# Substitutions in a nanobody against a type 1 pili tip component

The target is a type 1 pili tip component from Gammaproteobacteria.

Target sequence: MKISELVSQWQSSAGEPRTDQSYAVQLPIYDAAKIEALAEMFPGLTRERIITDLLACALDELASSFSYQPGEEVAGYDDLGDPMYADTGLTPRFQELTKGYANKLKSGD

Starting nanobody, numbered sequentially along the chain: QLQLVESGGGLVQAGGSMRLSCAASRNINQYNLGWHRQAPGKQRELVAKIMSYRTIYADSVKGRFTISRDNTKNTVYLQMNSLKVEDTAVYYCAAFHFFEGVRYWGQGTQVTVSS

A model of the two together, with the target as the first chain:
């Protein structure tokens, strides 16, 4: 592993707060089996890290998959000067709710 | 970070056709996409842009070029018909992320139109 790869790994994991709240779930058998297999294949990884890393990737991919749906109101302009209309898709509500819950989780509410 | 990789460029005779492809490293659902070109000694210019509500073409390519996208393959295309020597340039794929307000560029592919 090159030092630049190690620093990148530290930057991606360093300083991110975690909730005190845990989420108890019963996984489908084959998903759980894959997690067990990964923990055996990579003994330096805990099951918790495997789960949290995969979940973060999945949530990021899900959020980025929400389609932009142009509304009627101009919200801004792109770097070529063309209008960008306010999004009427899922992203604005998802971002608003995520921010609200992040604030509640940080404060312990 | 979005990576864009162009393909399909090369040498073609005037009057011919060529299709450029641009593969994105992740889904493109939240991007406006486009093709730009830069001929030797000239500034990079917009060729075609595809947005959710509109498609824009440079006047010099209207009726000859068609931009399209396939979100399921994370790919954008430029179909170039009736090619002219003036179309000779390096063609760049571009993606503008609506929410981040950032533009990403591919490394470019050479298109050379011979008479």
């Amino acid at each position: 592993m090159k030092i630049s790869e190690l620093v990148s790994q530290w930057q991606s994991s360093a300083g991110e707060p975690r909730t005190d709240q845990s989420y108890a779930v019963q996984l489908p058998i084959y998903d759980a089996a894959k997690i067990e297999a990964l923990a055996e294949m990579f003994p330096g990884l805990t099951r918790e890290r495997i789960i949290t890393d995969l979940l973060a990737c999945a949530l990021d991919e899900l959020a980025s998959s929400f389609s932009y749906q142009p509304g009627e109101e101009v919200a801004g302009y792109d770097d070529l000067g063309d209008p960008m209309y306010a999004d009427t898709g899922l992203t604005p509500r998802f971002q608003e709710l995520t921010k609200g819950y992040a604030n509640k989780l940080k404060s312990g509410d | 970070q979005l990576q864009l990789v162009e393909s399909g460029g090369g040498l073609v005779q005037a009057g011919g056709s060529m299709r450029l492809s641009c593969a994105a490293s992740r889904n493109i659902n939240q991007y406006n996409l486009g093709w730009h070109r830069q001929a030797p000694g000239k500034q990079r210019e917009l060729v075609a842009k595809i947005m959710s509500y509109r498609t824009i073409y440079a006047d010099s390519v209207k009726g000859r070029f068609t931009i399209s996208r396939d979100n399921t393959k994370n790919t954008v295309y430029l179909q170039m018909n009736s090619l002219k020597v003036e179309d000779t340039a390096v063609y760049y794929c571009a993606a503008f992320h609506f929410f981040e307000g950032v533009r990403y560029w591919g490394q470019g592919t050479q298109v050379t139109v011979s008479s």

All structures and effects on binding are computed predictions, not measurements.

## 1. What do Asn27Ser and Ser52Glu do to the nanobody?

Binder Asn27 hydrogen-bonds to target Glu61 and Ser64, while binder Ser52 rests against target Tyr68 and Pro70. Relative to the parent, the best design so far, the predicted effect is strongly negative. The mutant cannot be placed reliably on the target, so the cause is unclear.

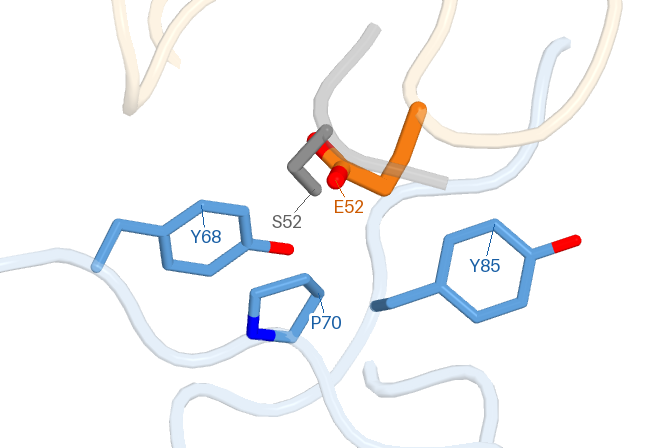
Ser52Glu near target Tyr68, Pro70 and Tyr85, with the old side chain gray, the new one orange and the target's residues blue. Dashes in these pictures mark polar contacts in a single prediction; the discussion ignores those that don't recur across predictions.

## 2. How does Tyr53Phe fare?

Binder Tyr53 lies against target Pro83 and Tyr85 and hydrogen-bonds to the Pro83 backbone. The substitution has a large negative predicted effect. No reliable complex emerges, but phenylalanine lacks only the hydroxyl, suggesting that the hydrogen bond matters.

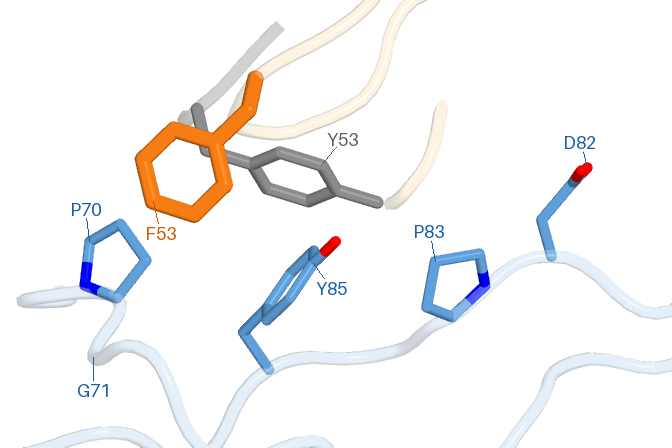
Tyr53Phe near target Asp82, Pro83 and Tyr85.

## 3. What follows from Asn27His with Lys49Tyr?

Binder Asn27 bonds to target Glu61 and Ser64, and binder Lys49 forms salt bridges with target Asp78 and Asp82. The predicted effect is negative. The new contacts are uncertain, though losing a positive charge beside these acids may contribute.

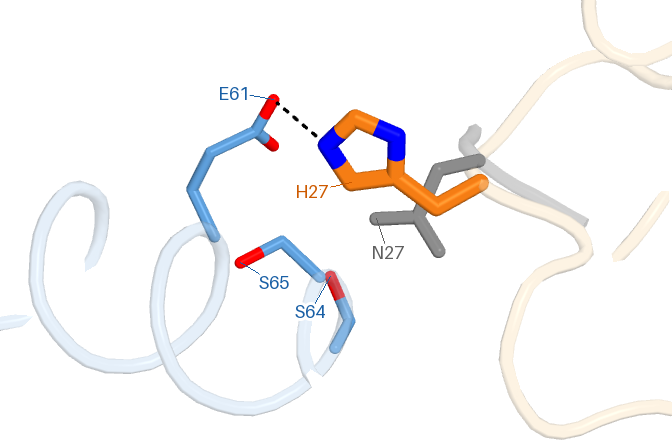
Asn27His beside target Glu61, Ser64 and Ser65.

## 4. What does shortening a side chain with Gln30Asn do?

Binder Gln30 hydrogen-bonds to target Thr91 and the target backbone at Ala63 and Phe66. The predicted effect is strongly negative, with no dependable binding geometry. Asparagine keeps the amide but is one carbon shorter, and probably cannot reach the same partners.

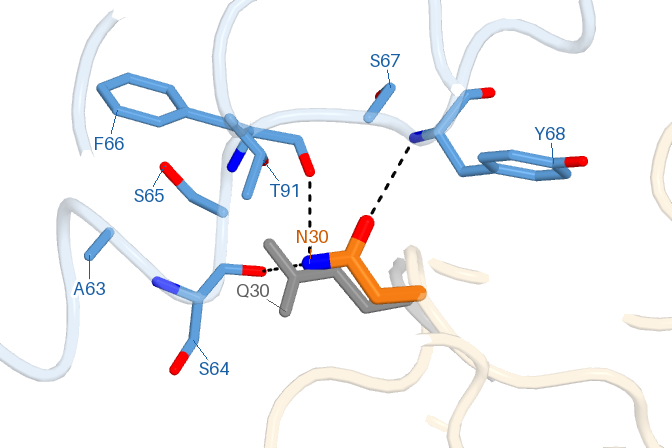
Gln30Asn among target Ala63, Phe66 and Thr91.

## 5. How do Phe98Val and Arg103Lys act together?

In the binder's CDR3 loop, Phe98 touches target Tyr68 and Met84, while Arg103 pairs with target Asp79 and leans on Leu80. The predicted effect is positive, and this mutant becomes the parent.

Val98 keeps the contact with target Tyr68, which binder Phe99 now also reaches, and Lys103 keeps the salt bridge. The smaller valine may let the loop settle better, but neither substitution is tested alone.

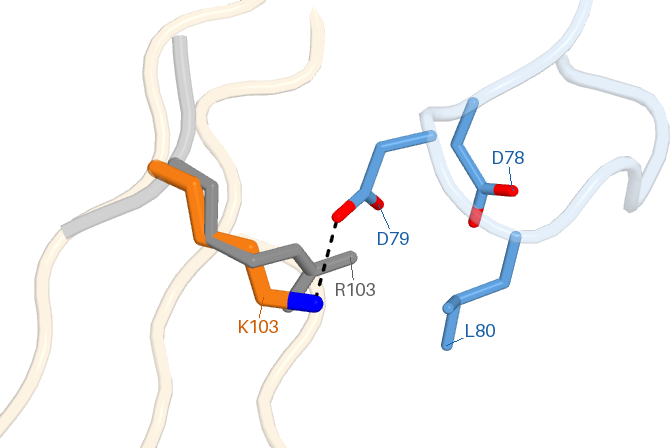
Arg103Lys beside target Asp78, Asp79 and Leu80.

## 6. What happens with Met51Arg and Val98Ile?

Binder Met51 rests on target Asp82, and binder Val98 on target Tyr68. The pair has a strongly negative predicted effect. Both side chains grow, so crowding is possible, but there is no trustworthy structure to confirm it.

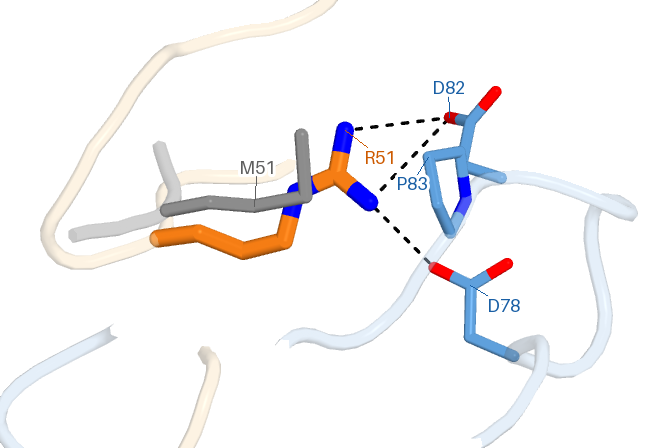
Met51Arg near target Asp78, Asp82 and Pro83.

## 7. What comes of adding charge with Gln30Arg and Tyr53Arg?

Both original residues hydrogen-bond to the target backbone, Gln30 at Ala63 and Phe66, and Tyr53 at Pro83. The predicted effect is strongly negative, and the binder's placement is uncertain. Although the site is acidic, extra positive charge apparently cannot replace these precisely directed bonds.

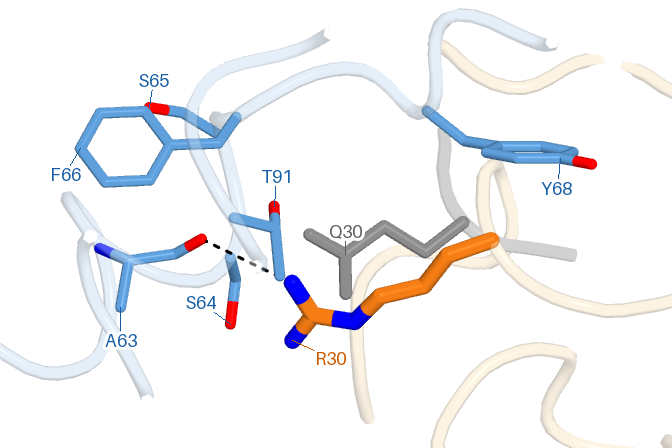
Gln30Arg among target Ala63, Phe66 and Thr91.

## 8. How does Lys49Arg compare with the parent?

Binder Lys49 bridges target Asp78 and Asp82 and touches Leu80. The predicted effect is negative. Arginine pairs with target Asp78 and Asp79 instead, while binder Met51 and Phe96 lose their contacts with the target's aspartates. The charge is unchanged, so the bulkier group probably disturbs its neighbors.

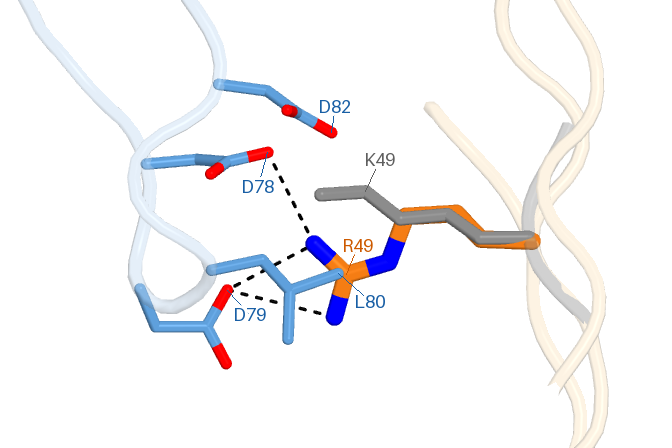
Lys49Arg among target Asp78, Asp79, Leu80 and Asp82.

## 9. What do Arg26Lys and Asn27Tyr change?

Binder Arg26 pairs with target Asp60 and Glu61, and binder Asn27 bonds to target Glu61 and Ser64. The predicted effect is about neutral, and the parent stays. Lys26 makes no lasting contact, while Tyr27 bonds to target Glu61 and lies along Ser64 and Ser65. This edge may be tolerant, or the substitutions may offset each other.

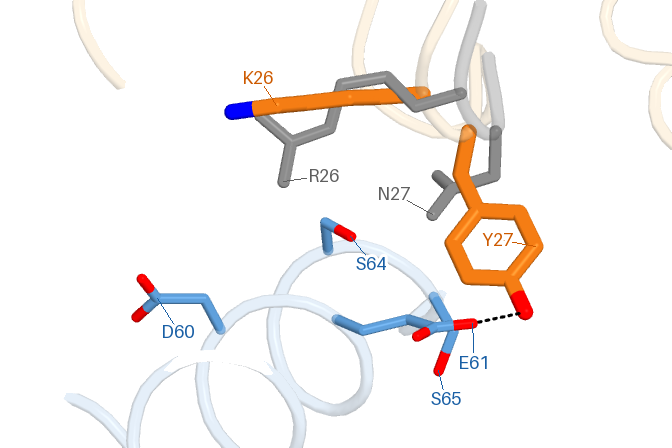
Arg26Lys and Asn27Tyr near target Asp60, Glu61, Ser64 and Ser65.

## 10. How does Arg26His fare with Phe96His?

Binder Arg26 pairs with target Asp60 and Glu61, while binder Phe96 lies against target Asp78, Asp79 and Met84. A large negative effect is predicted, without a reliable complex. Since the previous mutant tolerates losing Arg26, the smaller, more polar ring at 96 is the likelier cause.

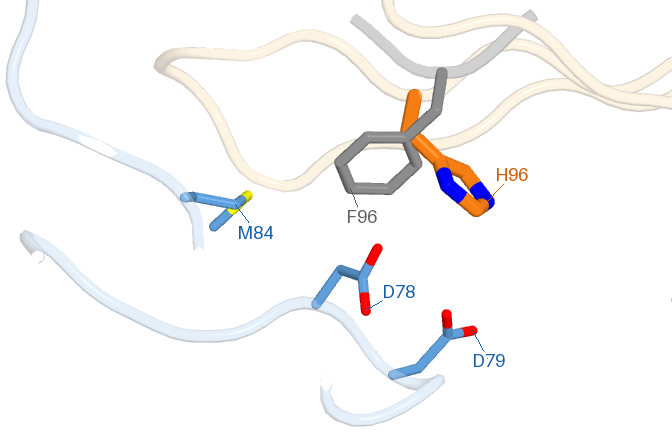
Phe96His beside target Asp78, Asp79 and Met84.

## 11. What results from Ser52Ile and Phe96Tyr?

Binder Ser52 sits against target Tyr68 and Pro70, and binder Phe96 against target Asp78, Asp79 and Met84. The predicted effect is strongly negative. Either the branched side chain or the added hydroxyl might lack room, but the structure is too uncertain to tell.

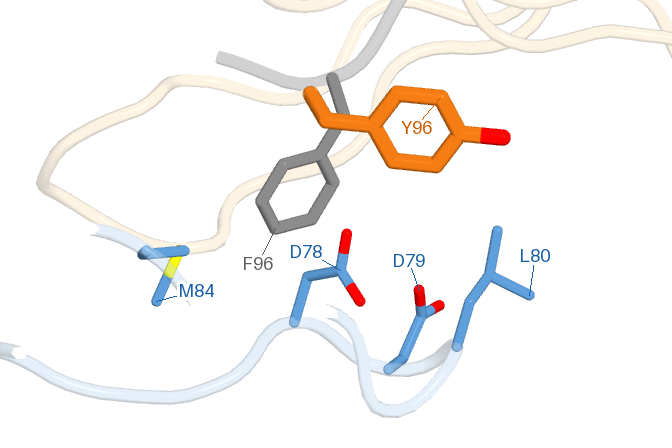
Phe96Tyr near target Asp78, Asp79, Leu80 and Met84.

## 12. What does removing a side chain with Ser52Gly do?

Binder Ser52 contacts target Tyr68 and Pro70. Here the predicted effect is positive, and the mutant becomes the parent.

Gly52 only grazes those residues. Binder Asn29 gains a backbone-to-backbone hydrogen bond with target Tyr68, binder Arg54 bonds to the backbone of target Gly71, and binder Val98 reaches target Met84. Binder Arg26, Asn27 and Lys49 give up some contact. Glycine's small size or flexibility probably lets the backbones fit together better.

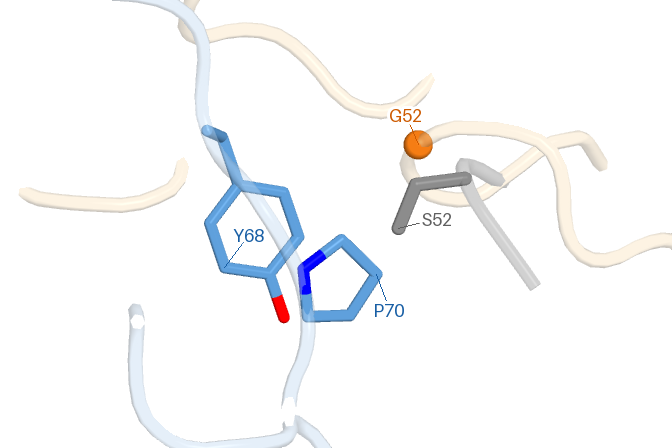
Ser52Gly beside target Tyr68 and Pro70.

## 13. What does Lys49Tyr do alone?

Binder Lys49 still bridges target Asp78 and Asp82. The predicted effect is strongly negative, leaving no dependable placement. A bulky neutral ring cannot form salt bridges, which likely explains the loss.

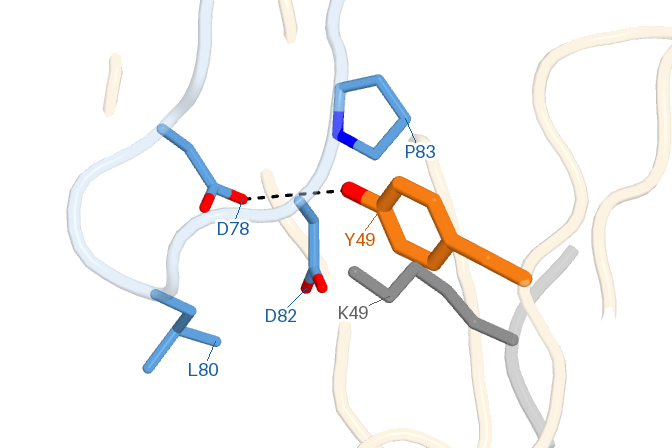
Lys49Tyr near target Asp78, Leu80 and Asp82.

## 14. How do Arg26Ala and Val98Pro fare?

Binder Arg26 now has no stable target partner, while binder Val98 touches target Tyr68 and Met84. The substitutions have a strongly negative predicted effect. The new contacts are unclear, but proline restricts the backbone and may distort CDR3.

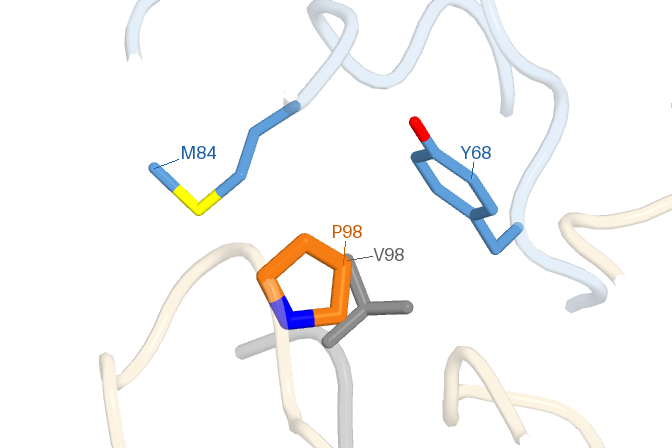
Val98Pro beside target Tyr68 and Met84.

## 15. What happens with Asn27Gly and Lys49Glu?

Binder Asn27 bonds to target Ser64, and binder Lys49 pairs with target Asp78 and Asp82. The predicted effect is large and negative, with no credible complex. Glutamate probably repels the aspartates, and losing the amide at 27 may add to the cost.

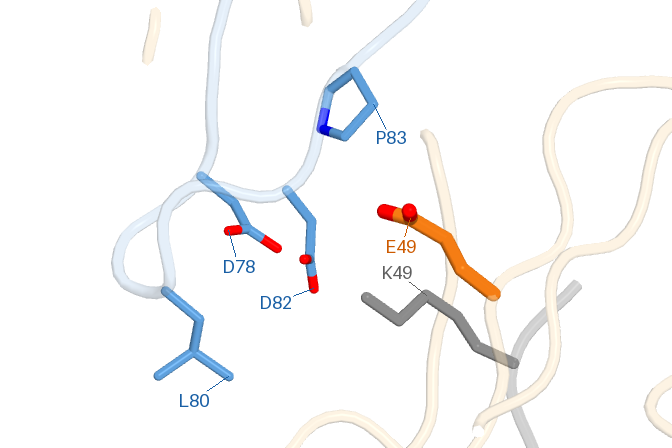
Lys49Glu near target Asp78, Leu80 and Asp82.

## 16. What follows from Arg54Leu with Lys103Arg?

Binder Arg54 touches target Pro70 and Tyr85 and bonds to the Gly71 backbone. Binder Lys103 pairs with target Asp79. The predicted effect is positive, and both substitutions carry forward.

Leu54 stays against target Pro70. The restored Arg103 bridges target Asp78 and Asp79 and touches Leu80. Binder Phe96 gains contact with Asp79, while binder Lys49 loses its bridge to Asp78. Arginine's broad charged group may suit the adjacent acids, though its share cannot be separated from leucine's.

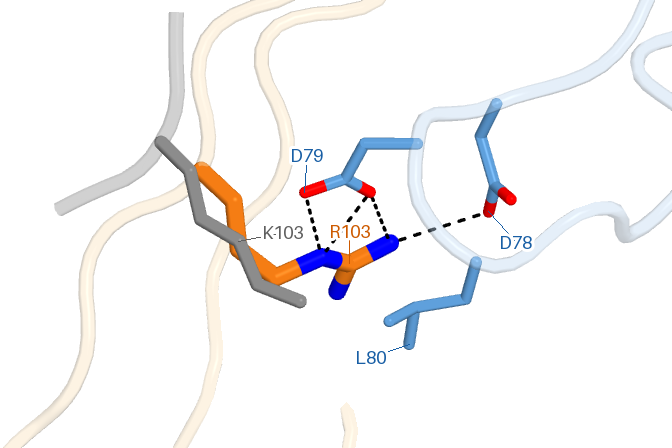
Lys103Arg beside target Asp78, Asp79 and Leu80.

## 17. What do Met51Gly and Phe99Tyr do?

Binder Met51 now rests on target Tyr85, and binder Phe99 on target Asp87 and Thr91. The predicted effect is negative. Tyr99 keeps the ring's contacts, hydrogen-bonds to target Asp87 and reaches Gln95, but Gly51 only brushes target Pro70. The lost methionine packing may outweigh the added contacts.

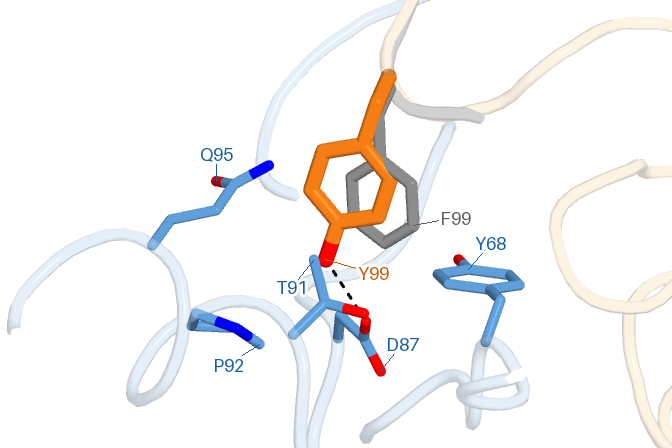
Phe99Tyr near target Asp87, Thr91 and Gln95.

## 18. How does Phe99Tyr fare with Arg103Ser?

Binder Phe99 touches target Asp87 and Thr91, and binder Arg103 bridges target Asp78 and Asp79. A strongly negative effect is predicted.

Tyr99 again bonds to target Asp87, while Ser103 scarcely reaches target Asp79. Losing arginine's salt bridges is the likely cost, even though binder Lys49 regains target Asp78. Tyr99 is never tested alone, so it may also contribute.

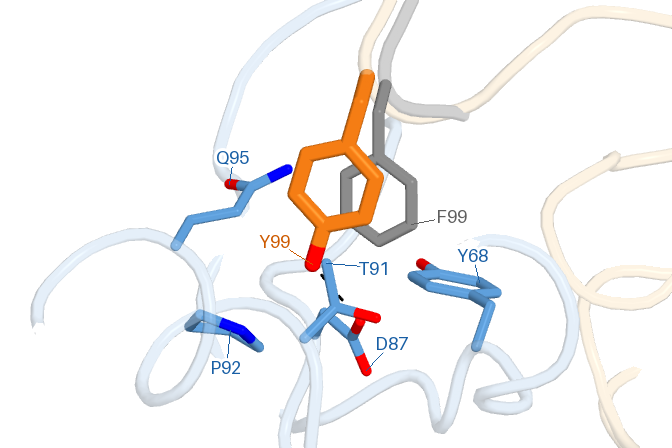
Phe99Tyr among target Tyr68, Asp87, Thr91 and Gln95.

## What does this target want from a binder?

The best design overall is mutant 16, whose predicted binding is far better than the start's. Its net substitutions are Ser52Gly, Arg54Leu and Phe98Val.

Final sequence: QLQLVESGGGLVQAGGSMRLSCAASRNINQYNLGWHRQAPGKQRELVAKIMGYLTIYADSVKGRFTISRDNTKNTVYLQMNSLKVEDTAVYYCAAFHVFEGVRYWGQGTQVTVSS

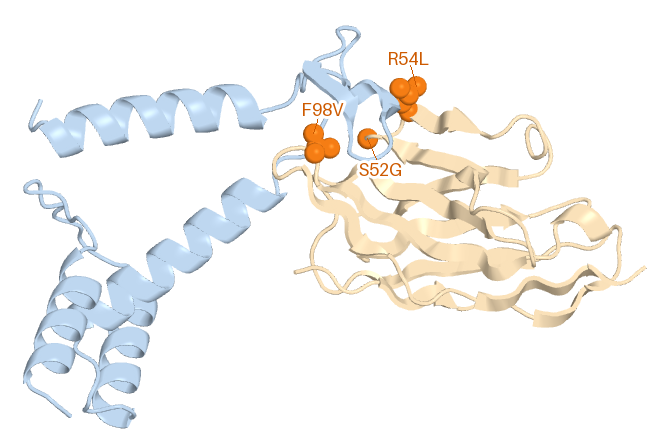
The final complex, with the target pale blue, the binder pale orange and the side chains that differ from the start as orange spheres.

The predictions favor well-fitted positive charges at the target's acidic patch: binder Lys49 facing target Asp82, and binder Arg103 facing target Asp78 and Asp79. Around them they favor nonpolar packing, with the binder's Phe96 and Val98 on target Met84, Met51 on target Tyr85, Leu54 on target Pro70, and Phe99 on target Asp87 and Thr91.

They also favor hydrogen bonds from binder Asn29 and Gln30 to the target backbone, and glycine at binder position 52. Binder Tyr53 appears worth keeping, although it is not among the final design's main contacts.

They disfavor replacing Lys49, even with arginine, shortening Gln30, or removing the Tyr53 hydroxyl. Bulk at 52, polar rings at 96, proline at 98, serine at 103 and replacements for Met51 also look unfavorable, though that evidence comes only from paired substitutions.